Mutational analysis of a minibinder against a filarial thiamin-binding domain protein

The target is a thiamin pyrophosphokinase thiamin-binding domain-containing protein from Filarioidea.

Target sequence: MRRIQLLSPLLREDKIGVLWVNSEPQQSSAKLAQHLWNKSTFRSCTDGAANFIMTLVKIYRSENYLKPNLISGDFDSITIVARKFFESQVEIVETPDQDYTDMCKALQIIAERMRTKKLNISKVIVLGGLSGRFDHALSSLNSILQFDSCEITIIDGVNLVTILHEGSTNLEFTGGQNLLTGKCGVIPLIQRETIVSSSGLKWNLDKSELAFGKLISTSNEMVSNTVSISCTAPVVFTIELSEDALSLR

Starting binder sequence: GRRRRRRRLRRRLRRNQRQLRRMFRHIASRMEAMEEDDDENDEEEMEELDEMIDLYQEEAEEAERLERRLRRDGDDDDDRRRRRRRRR

This is the structural model for those sequences.
């Protein structure tokens, strides 16, 4: 059984890696993004994100927006200006493989460095990836689905999203309930029989088959500090962040 | 009263945030255009960019003031709810 403290990066956890992907964060969540970026142990971004990060660093000076440690991608979207701005101070890694998205390849680098102990981080937060084009949002879910060996959470706007892999998971929210509205959902993703049981939700699932075209759990509500999910295949867990979370500094 | 004031503050904050996004994108576009034209940017272009950044910073300070007001009102409401629950 896995135990996950989804809110620890927002509260006290400082051993996080952050990956900022190719979408400018929503302005309503910009302070939370700045907070997580600057408190992180390792800052990574995709090549398209480097462009707007350069602008942030120039506007706010480096003490208010730290430079990335790593920029990766196939480098068809980073501007020459941004590349020159970062290349003497930031590790730049070309990832030309077209079989994977830039986000997925960036996560592969981070996961490998965690596995080989080159990075001292325990969790990865992806900033962005759920706004803009709908197919890109689905691609973001597909990218994190491929990683079952490290905790990956996407934060974009009010959305906090993670994958719960097959088995039993306890999601613990103690100390951070004010950072959540409590509105949540459990969504099947892959073409495999997905049987889910839960506790701690207003509408618990009891050996329920989840599938698009049949049942997906939306507009659910957390009613306990602990939500337990048992699933026979990976599922998306999503929960809405409150205004207090978006205002963190 | 308080609910109406909070709704007005939220509307002001949302407008301010939309303006900040537009200004950010404009600044980013100007920086990319100037540096892509090679190493020679004239003083007028640099002064215009600095003015745009100053205006952005002013709007960002207003957003911070609005957010502080909204947090203060929310904290007071939470404190009242906690005190009422303790009495029961």
């Amino acid at each position: 059984m896995r135990r996950i403290q989804l809110l620890s990066p927002l509260l006290r956890e400082d051993k996080i890696g952050v990956l900022w992907v190719n979408s400018e964060p929503q302005q309503s969540s910009a302070k939370l993004a700045q907070h997580l970026w600057n408190k992180s142990t390792f800052r990574s971004c995709t090549d398209g994100a480097a462009n707007f990060i350069m602008t942030l660093v120039k506007i706010y000076r480096s003490e208010n927006y730290l430079k990335p440690n790593l920029i990766s991608g196939d480098f068809d979207s980073i501007t020459i200006v941004a590349r020159k701005f970062f290349e003497s101070q930031v590790e730049i890694v070309e990832t030309p493989d077209q079989d994977y998205t830039d986000m997925c390849k960036a996560l592969q680098i981070i996961a490998e460095r965690m596995r080989t102990k080159k990075l001292n981080i325990s969790k990865v937060i992806v900033l962005g990836g759920l706004s803009g084009r709908f197919d890109h949002a689905l691609s973001s879910l597909n990218s994190i689905l491929q990683f079952d060996s490290c905790e990956i959470t996407i934060i974009d706007g009010v959305n906090l999203v993670t994958i719960l892999h097959e088995g039993s998971t306890n999601l613990e929210f103690t100390g951070g309930q004010n950072l959540l509205t409590g509105k949540c959902g459990v969504i099947p993703l892959i073409q495999r029989e997905t049987i889910v049981s839960s506790s701690g939700l207003k509408w618990n699932l009891d050996k329920s088959e989840l599938a698009f075209g049949k049942l997906i759990s939306t507009s659910n509500e957390m009613v306990s500090n602990t939500v337990s999910i048992s699933c026979t295949a990976p599922v998306v867990f999503t929960i809405e962040l409150s205004e207090d979370a978006l205002s963190l500094r | 009263g308080r609910r109406r004031r909070r709704r007005r503050l939220r509307r002001r904050l949302r407008r301010n945030q939309r303006q900040l996004r537009r200004m950010f994108r404009h600044i980013a576009s100007r920086m990319e255009a100037m540096e892509e034209d090679d190493d020679e940017n004239d003083e007028e272009e640099m002064e215009e960019l600095d003015e745009m950044i100053d205006l952005y910073q002013e709007e960002a300070e207003e957003a911070e003031r609005l957010e502080r007001r909204l947090r203060r009102d929310g904290d007071d409401d939470d404190d009242r709810r906690r005190r009422r629950r303790r009495r029961r």

All structures and binding effects reported here are computed by a model, not measured.

When introduced into the starting binder, L70→V is predicted to impair binding. L70, in the binder's second helix, has no stable contact with the target, yet the valine variant cannot be docked reliably. Contacts do not explain the result, though valine's lower helix propensity may contribute. The starting design remains the incumbent.

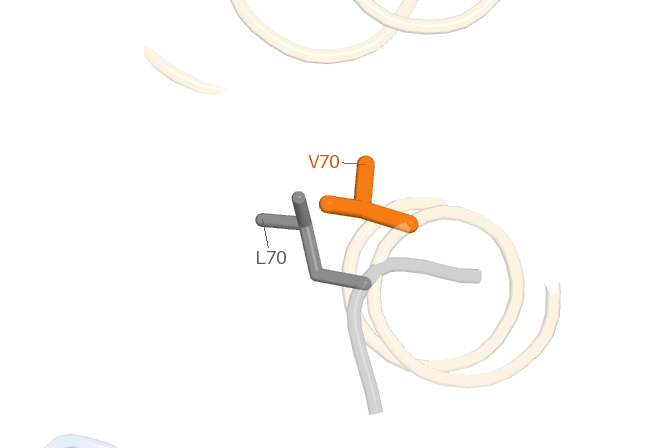
Binder mutation L70→V, with the old side chain gray and the new one orange; target residues, blue in the close-ups, are too distant to appear here. The close-ups each come from a single predicted structure, whose polar contacts are dashed; only those that persist from model to model count as bonds in the text.

If the binder is given M31→I, it will likely bind the target better. In the first helix, M31 lies against target T55 and K58, whereas isoleucine touches only K58, and binder E32 loses its contact with target T79. The gain comes with fewer contacts, so it may reflect a shorter, less flexible side chain sitting more neatly on the aliphatic stem of K58. This variant becomes the incumbent.

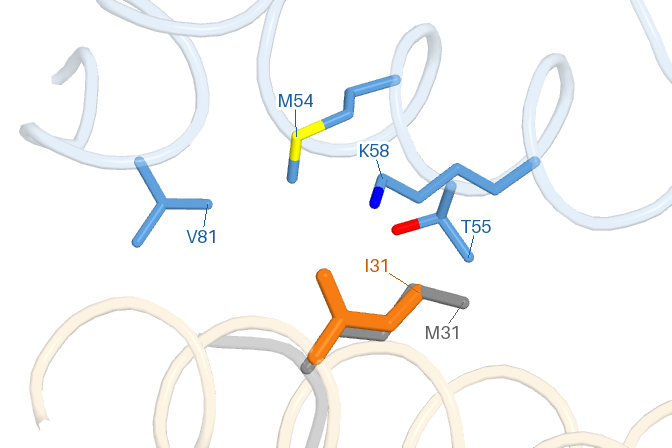
Binder mutation M31→I with target M54, T55, K58 and V81.

When L20→P is introduced, the modelled complex is much weaker. L20 rests against target loop residue Q27, and the proline variant has no well-defined binding mode. Proline lacks the amide hydrogen needed within a helix, so it probably distorts the first helix as well as removing this contact. The mutation is discarded.

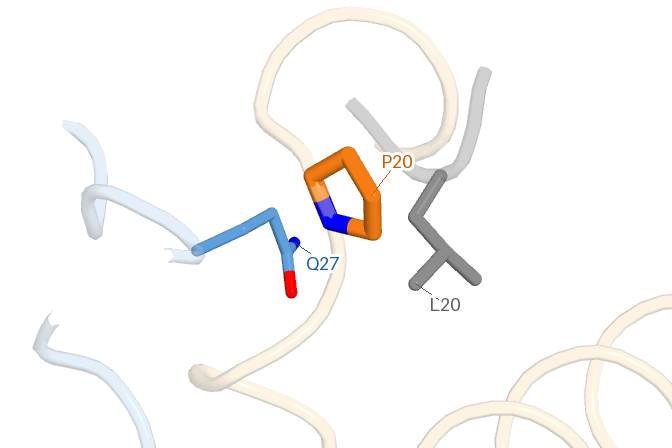
Binder mutation L20→P near target Q27, with the variant superposed on the earlier design's pose.

The binder is next changed by I53→N, with essentially no predicted net effect. I53, in the second helix, packs against target I59. Asparagine keeps that contact and adds a hydrogen bond to the backbone of target K58. Elsewhere, binder R71 gains a salt bridge to target D244 while binder E67 loses one to target K31. The new polar interactions may simply offset the lost hydrophobic character, and the incumbent keeps I53.

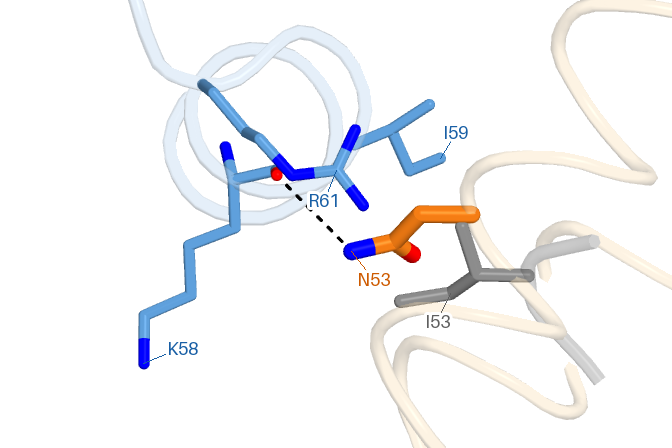
Binder mutation I53→N with target K58, I59 and R61.

Introduced together, A28→I/I53→E are predicted to impair binding severely. In the incumbent, A28 of the first helix sits against target T55 and I53 against target I59; the variant cannot be placed with confidence. A branched side chain could crowd T55, and a carboxylate could be costly beside the nonpolar I59, but the two effects cannot be separated. Neither mutation is kept.

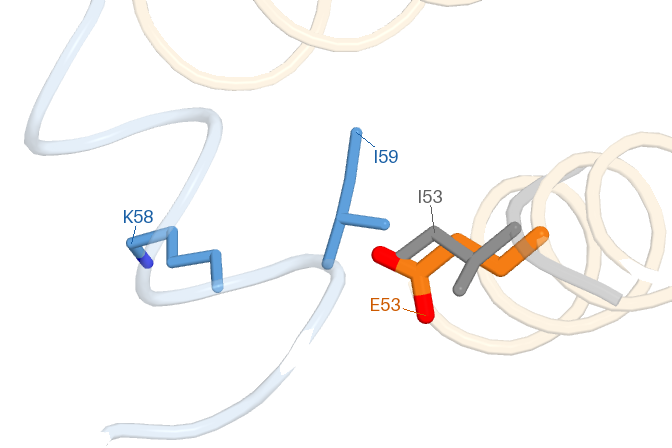
The I53→E mutation of this binder variant near target K58 and I59, superposed on the earlier design's pose.

Given A60→K, the binder will likely bind the target less well. A60, in the second helix, only grazes target Y60, and with lysine no dependable docking emerges. A long, positive side chain may fit poorly against a target helix that itself carries lysine and is followed by R61. Alanine is retained.

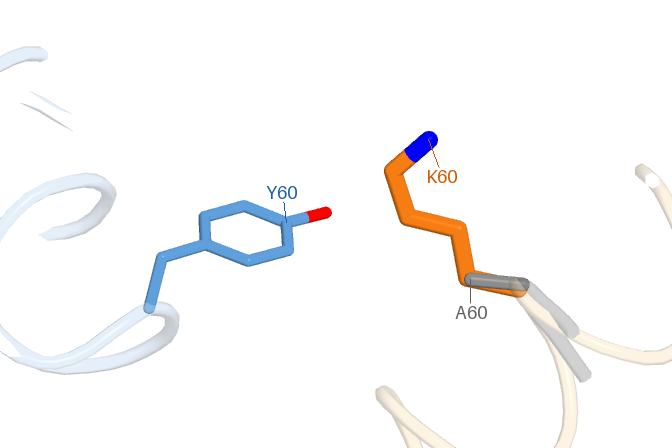
Binder mutation A60→K beside target Y60.

When Q17→F/E67→H are introduced, the predicted complex is about as tight as before. Q17, in the first helix, touches target Q27, and E67, in the second, forms a salt bridge with target K31. Neither replacement holds a contact, and the binder adopts a different pose. Because the whole arrangement changes, the tie says little about either position alone. The incumbent stands.

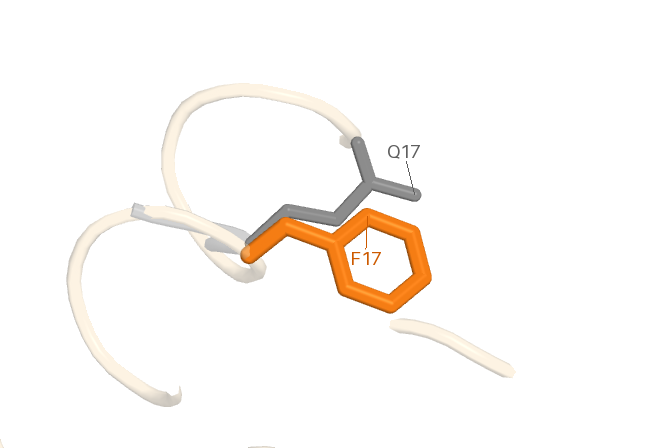
The Q17→F mutation, with the old binder superposed on the new pose and no target residue near enough to draw.

The binder is changed by I31→L, and what follows in the model is impairment. Leucine reaches target M54 and T55 in addition to the K58 touched by isoleucine. Binder E32 regains target T79, while binder E35 loses a salt bridge to target K58. Both leucine and methionine spread onto T55 and fare worse than isoleucine, which suggests that side-chain shape matters more here than breadth of contact. I31 stays.

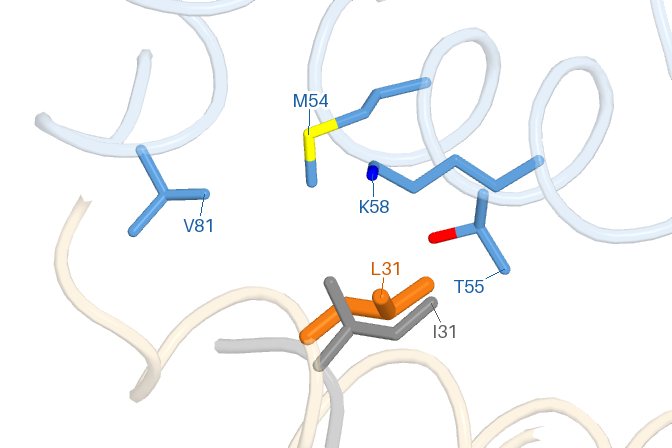
Binder mutation I31→L with target M54, T55, K58 and V81.

In this binder, A28→R has no appreciable predicted effect on binding. Arginine keeps alanine's contact with target T55, extends to F52 and forms a salt bridge with target E24. The pose shifts, however, and binder E35 loses both target K58 and V81. Gains and losses appear to cancel, and the mutation is not carried forward.

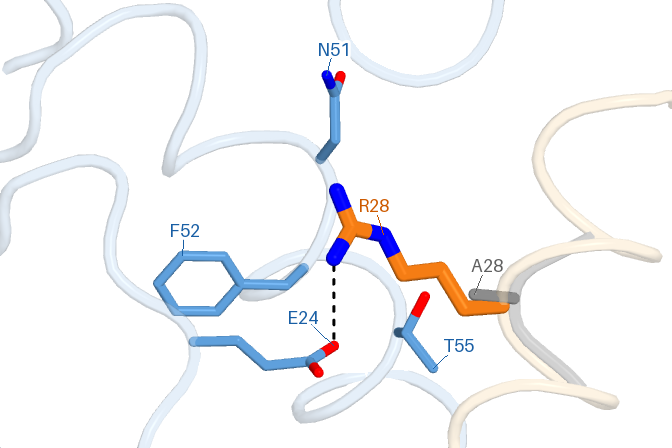
Binder mutation A28→R with target E24, N51, F52 and T55.

If the binder is given Y56→I/A60→Y, it will likely bind far worse. Y56, in the second helix, hydrogen bonds to target Q27 and packs against target I59 and Y60, while the small A60 lies a turn away. The variant has no credible bound arrangement. Isoleucine offers neither the ring nor the hydroxyl, and tyrosine at 60 may be too bulky, so either mutation could be responsible. Both are dropped.

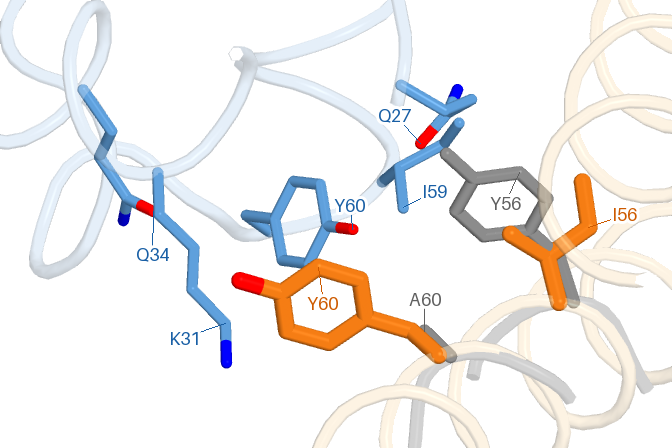
Binder mutations Y56→I/A60→Y with target Q27, K31, Q34, I59 and Y60, superposed on the earlier design's pose.

When R21→Y is introduced, the computed complex is weaker. R21, in the first helix, makes only marginal contact with target Q27. Tyrosine instead leans on target E24, and binder I31 picks up target T55. These added contacts do not account for the loss, although a bulky ring that forms no hydrogen bond may be a poor match for this polar loop. The incumbent is unchanged.

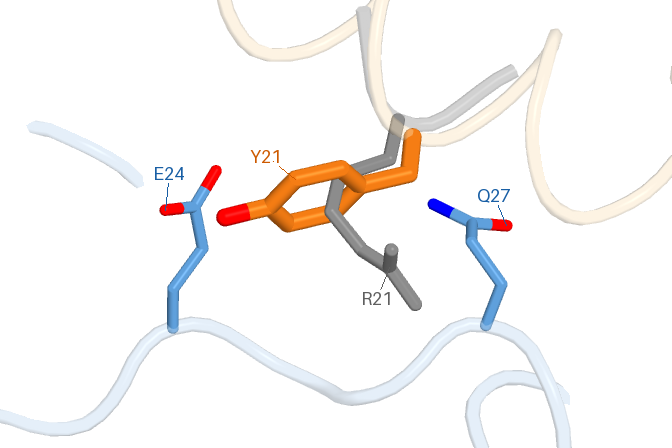
Binder mutation R21→Y with target E24 and Q27.

The same position is changed by R21→Q, and the predicted result is enhancement. Where arginine merely brushes target Q27, glutamine packs against it and hydrogen bonds to target E24 and to the backbone of P25 and Q27. Its amide can both donate and accept hydrogen bonds, and it seems to have the right length to engage the loop in a way that arginine and tyrosine do not. This variant becomes the incumbent.

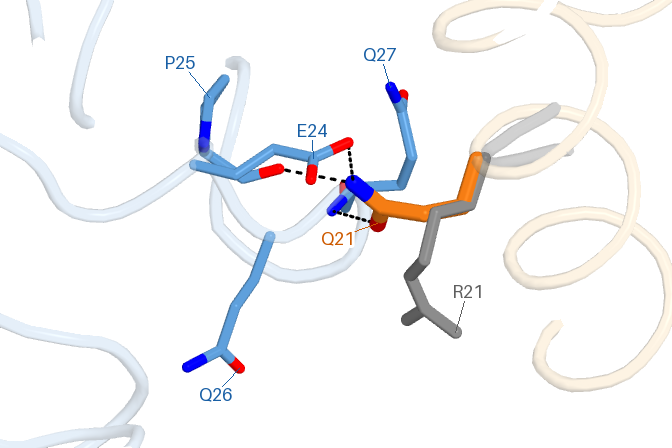
Binder mutation R21→Q with target E24, P25, Q26 and Q27.

When introduced into this binder, A28→L/R87→T are predicted to impair binding. Leucine trades alanine's contact with target T55 for N51 and F52, and binder I31 loses target K58. Position 87, in the third helix, has no lasting contact as either residue. The disturbance around positions 28 and 31 is the more evident explanation, but R87→T is not tested alone. Neither is retained.

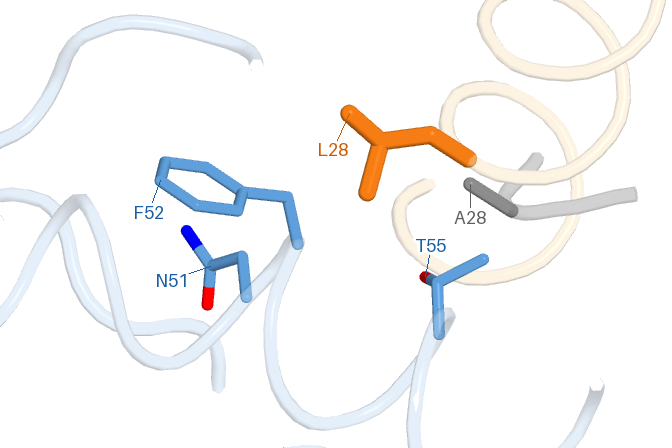
The A28→L mutation of this binder variant with target N51, F52 and T55.

With L20→F/R88→Y, the binder will likely bind the target much less well. L20 contacts target Q27, whereas the C-terminal R88 has no regular partner, and the variant fails to settle into a convincing pose. A rigid ring may not fit where leucine meets the loop, though a contribution from the terminal mutation cannot be excluded. The incumbent is kept.

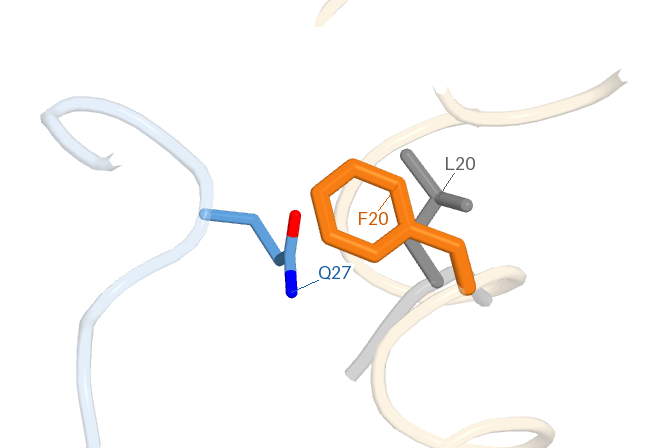
The L20→F mutation of this binder variant near target Q27, superposed on the earlier design's pose.

When E67→L is introduced, the modelled complex is tighter. In the incumbent, E67 touches target K31 without a salt bridge. Leucine instead packs against E243 and L246 in a helix near the target's C-terminus, and binder L70 and R71 come into contact with target E243 and D244. Binder Q21 gives up its bond to the target Q27 backbone. Replacing an acid with a nonpolar side chain probably lets the end of the second helix settle onto this partly acidic, partly hydrophobic patch. The variant becomes the incumbent.

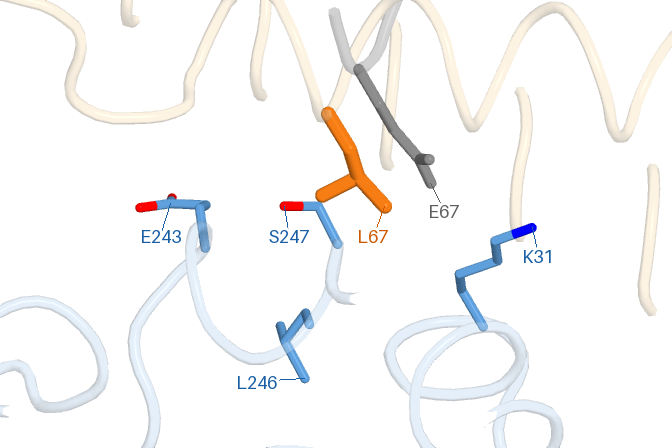
Binder mutation E67→L with target K31, E243, L246 and S247.

The binder is changed by Y56→V, and a large predicted impairment follows. Valine keeps none of tyrosine's contacts with target Q27, I59 and Y60, and the binder moves to a different pose. This single mutation agrees with the earlier variant containing isoleucine at 56: a short, branched side chain apparently cannot span the target's loop and helix as tyrosine does. Y56 is retained.

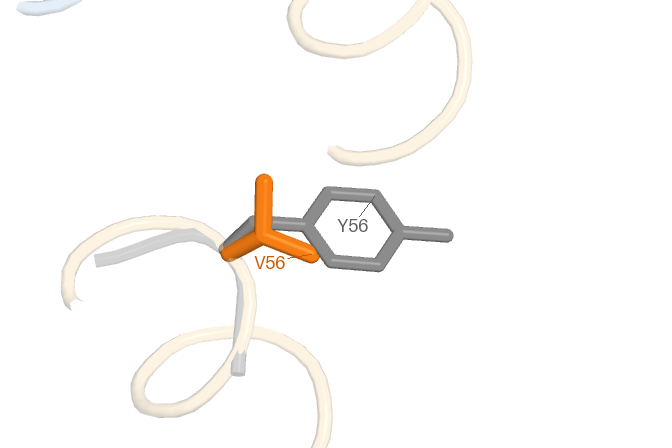
Binder mutation Y56→V, with the old binder superposed on the new pose and no target residue near enough to draw.

Introduced together, E35→Y/D75→H are predicted to improve binding. E35, in the first helix, forms a salt bridge with target K58 and touches V81; tyrosine gives up the bridge and keeps V81. Position 75, in the third helix, has no persistent contact before or after. Binder Q21 gains hydrogen bonding to the target loop, and binder F24 reaches target P25. An aromatic ring plausibly covers V81 better than a carboxylate does, but the benefit can be assigned only to the pair. Both mutations enter the incumbent.

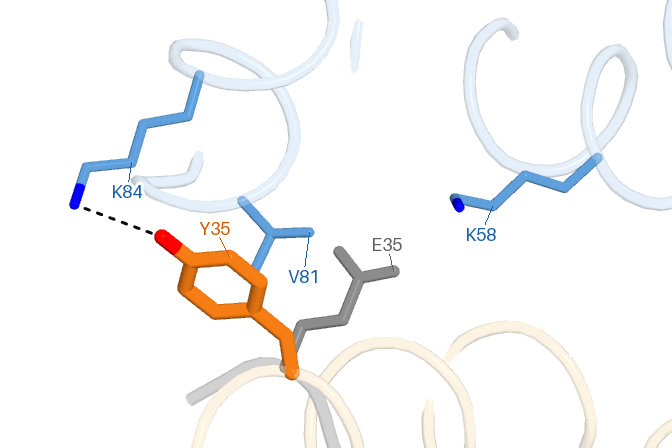
The E35→Y mutation of this binder variant with target K58, V81 and K84.

If the binder is given A28→H, it will likely bind the target about as well as before. Histidine replaces alanine's packing on target T55 with a hydrogen bond and also touches N51 and F52. Meanwhile, binder Y35 loses target V81 and binder D50 loses a salt bridge to target R61. As with arginine, local gains seem to be paid for elsewhere, and alanine stays.

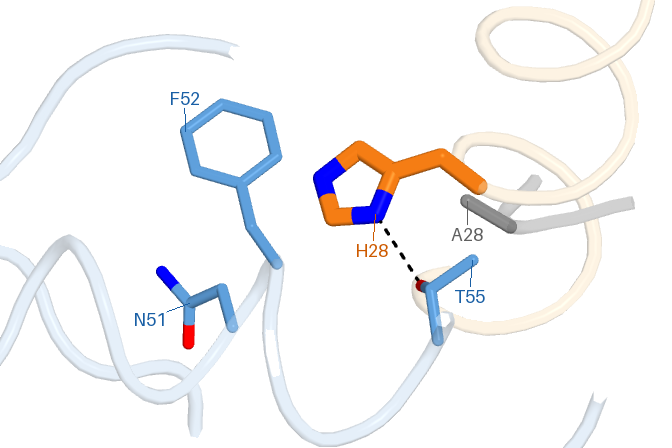
Binder mutation A28→H with target N51, F52 and T55.

The best design overall carries R21→Q/M31→I/E35→Y/E67→L/D75→H. It is predicted to bind far better than the starting design, and its interface is modelled with confidence.

Final binder sequence: GRRRRRRRLRRRLRRNQRQLQRMFRHIASRIEAMYEDDDENDEEEMEELDEMIDLYQEEAEEAERLLRRLRRDGHDDDDRRRRRRRRR

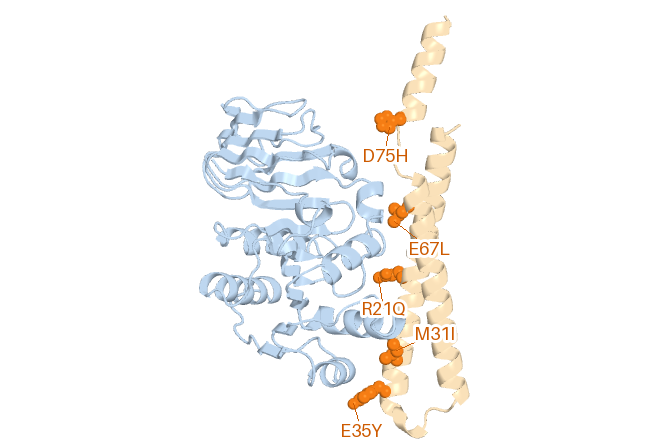
The final complex, with the target pale blue, the binder pale orange and the side chains that differ from the start shown as orange spheres.

For this target, the predictions favor a hydrophobic center with precise polar contacts beside it. Binder F24, I27, I53 and Y56 gather around target I59, with F24 also covering F52, T55 and L56; of these, F24 and I27 are not varied, and position 53 tolerates asparagine. Position 56 favors tyrosine, which also hydrogen bonds to target Q27. The target loop from E24 to Q27 is best served by a neutral hydrogen-bonding glutamine at binder position 21, next to leucine at 20. Isoleucine is preferred at binder position 31 against target K58, and leucine at 67 against target E243 and L246. Tyrosine at 35, on target V81, is supported only together with H75. Salt bridges from binder R10, R25, D50, E64 and R71 complete the modelled interface, although none is tested by direct mutation.

The predictions disfavor proline within the first helix, short branched residues at binder position 56, tyrosine at 21, leucine at 31, lysine at 60 and valine at 70. Larger residues at 28 bring no gain over alanine, and phenylalanine at 20 and tyrosine at 60 are suspect, though seen only in double mutants. Extra contacts alone are a poor guide, since several variants add them with no predicted benefit.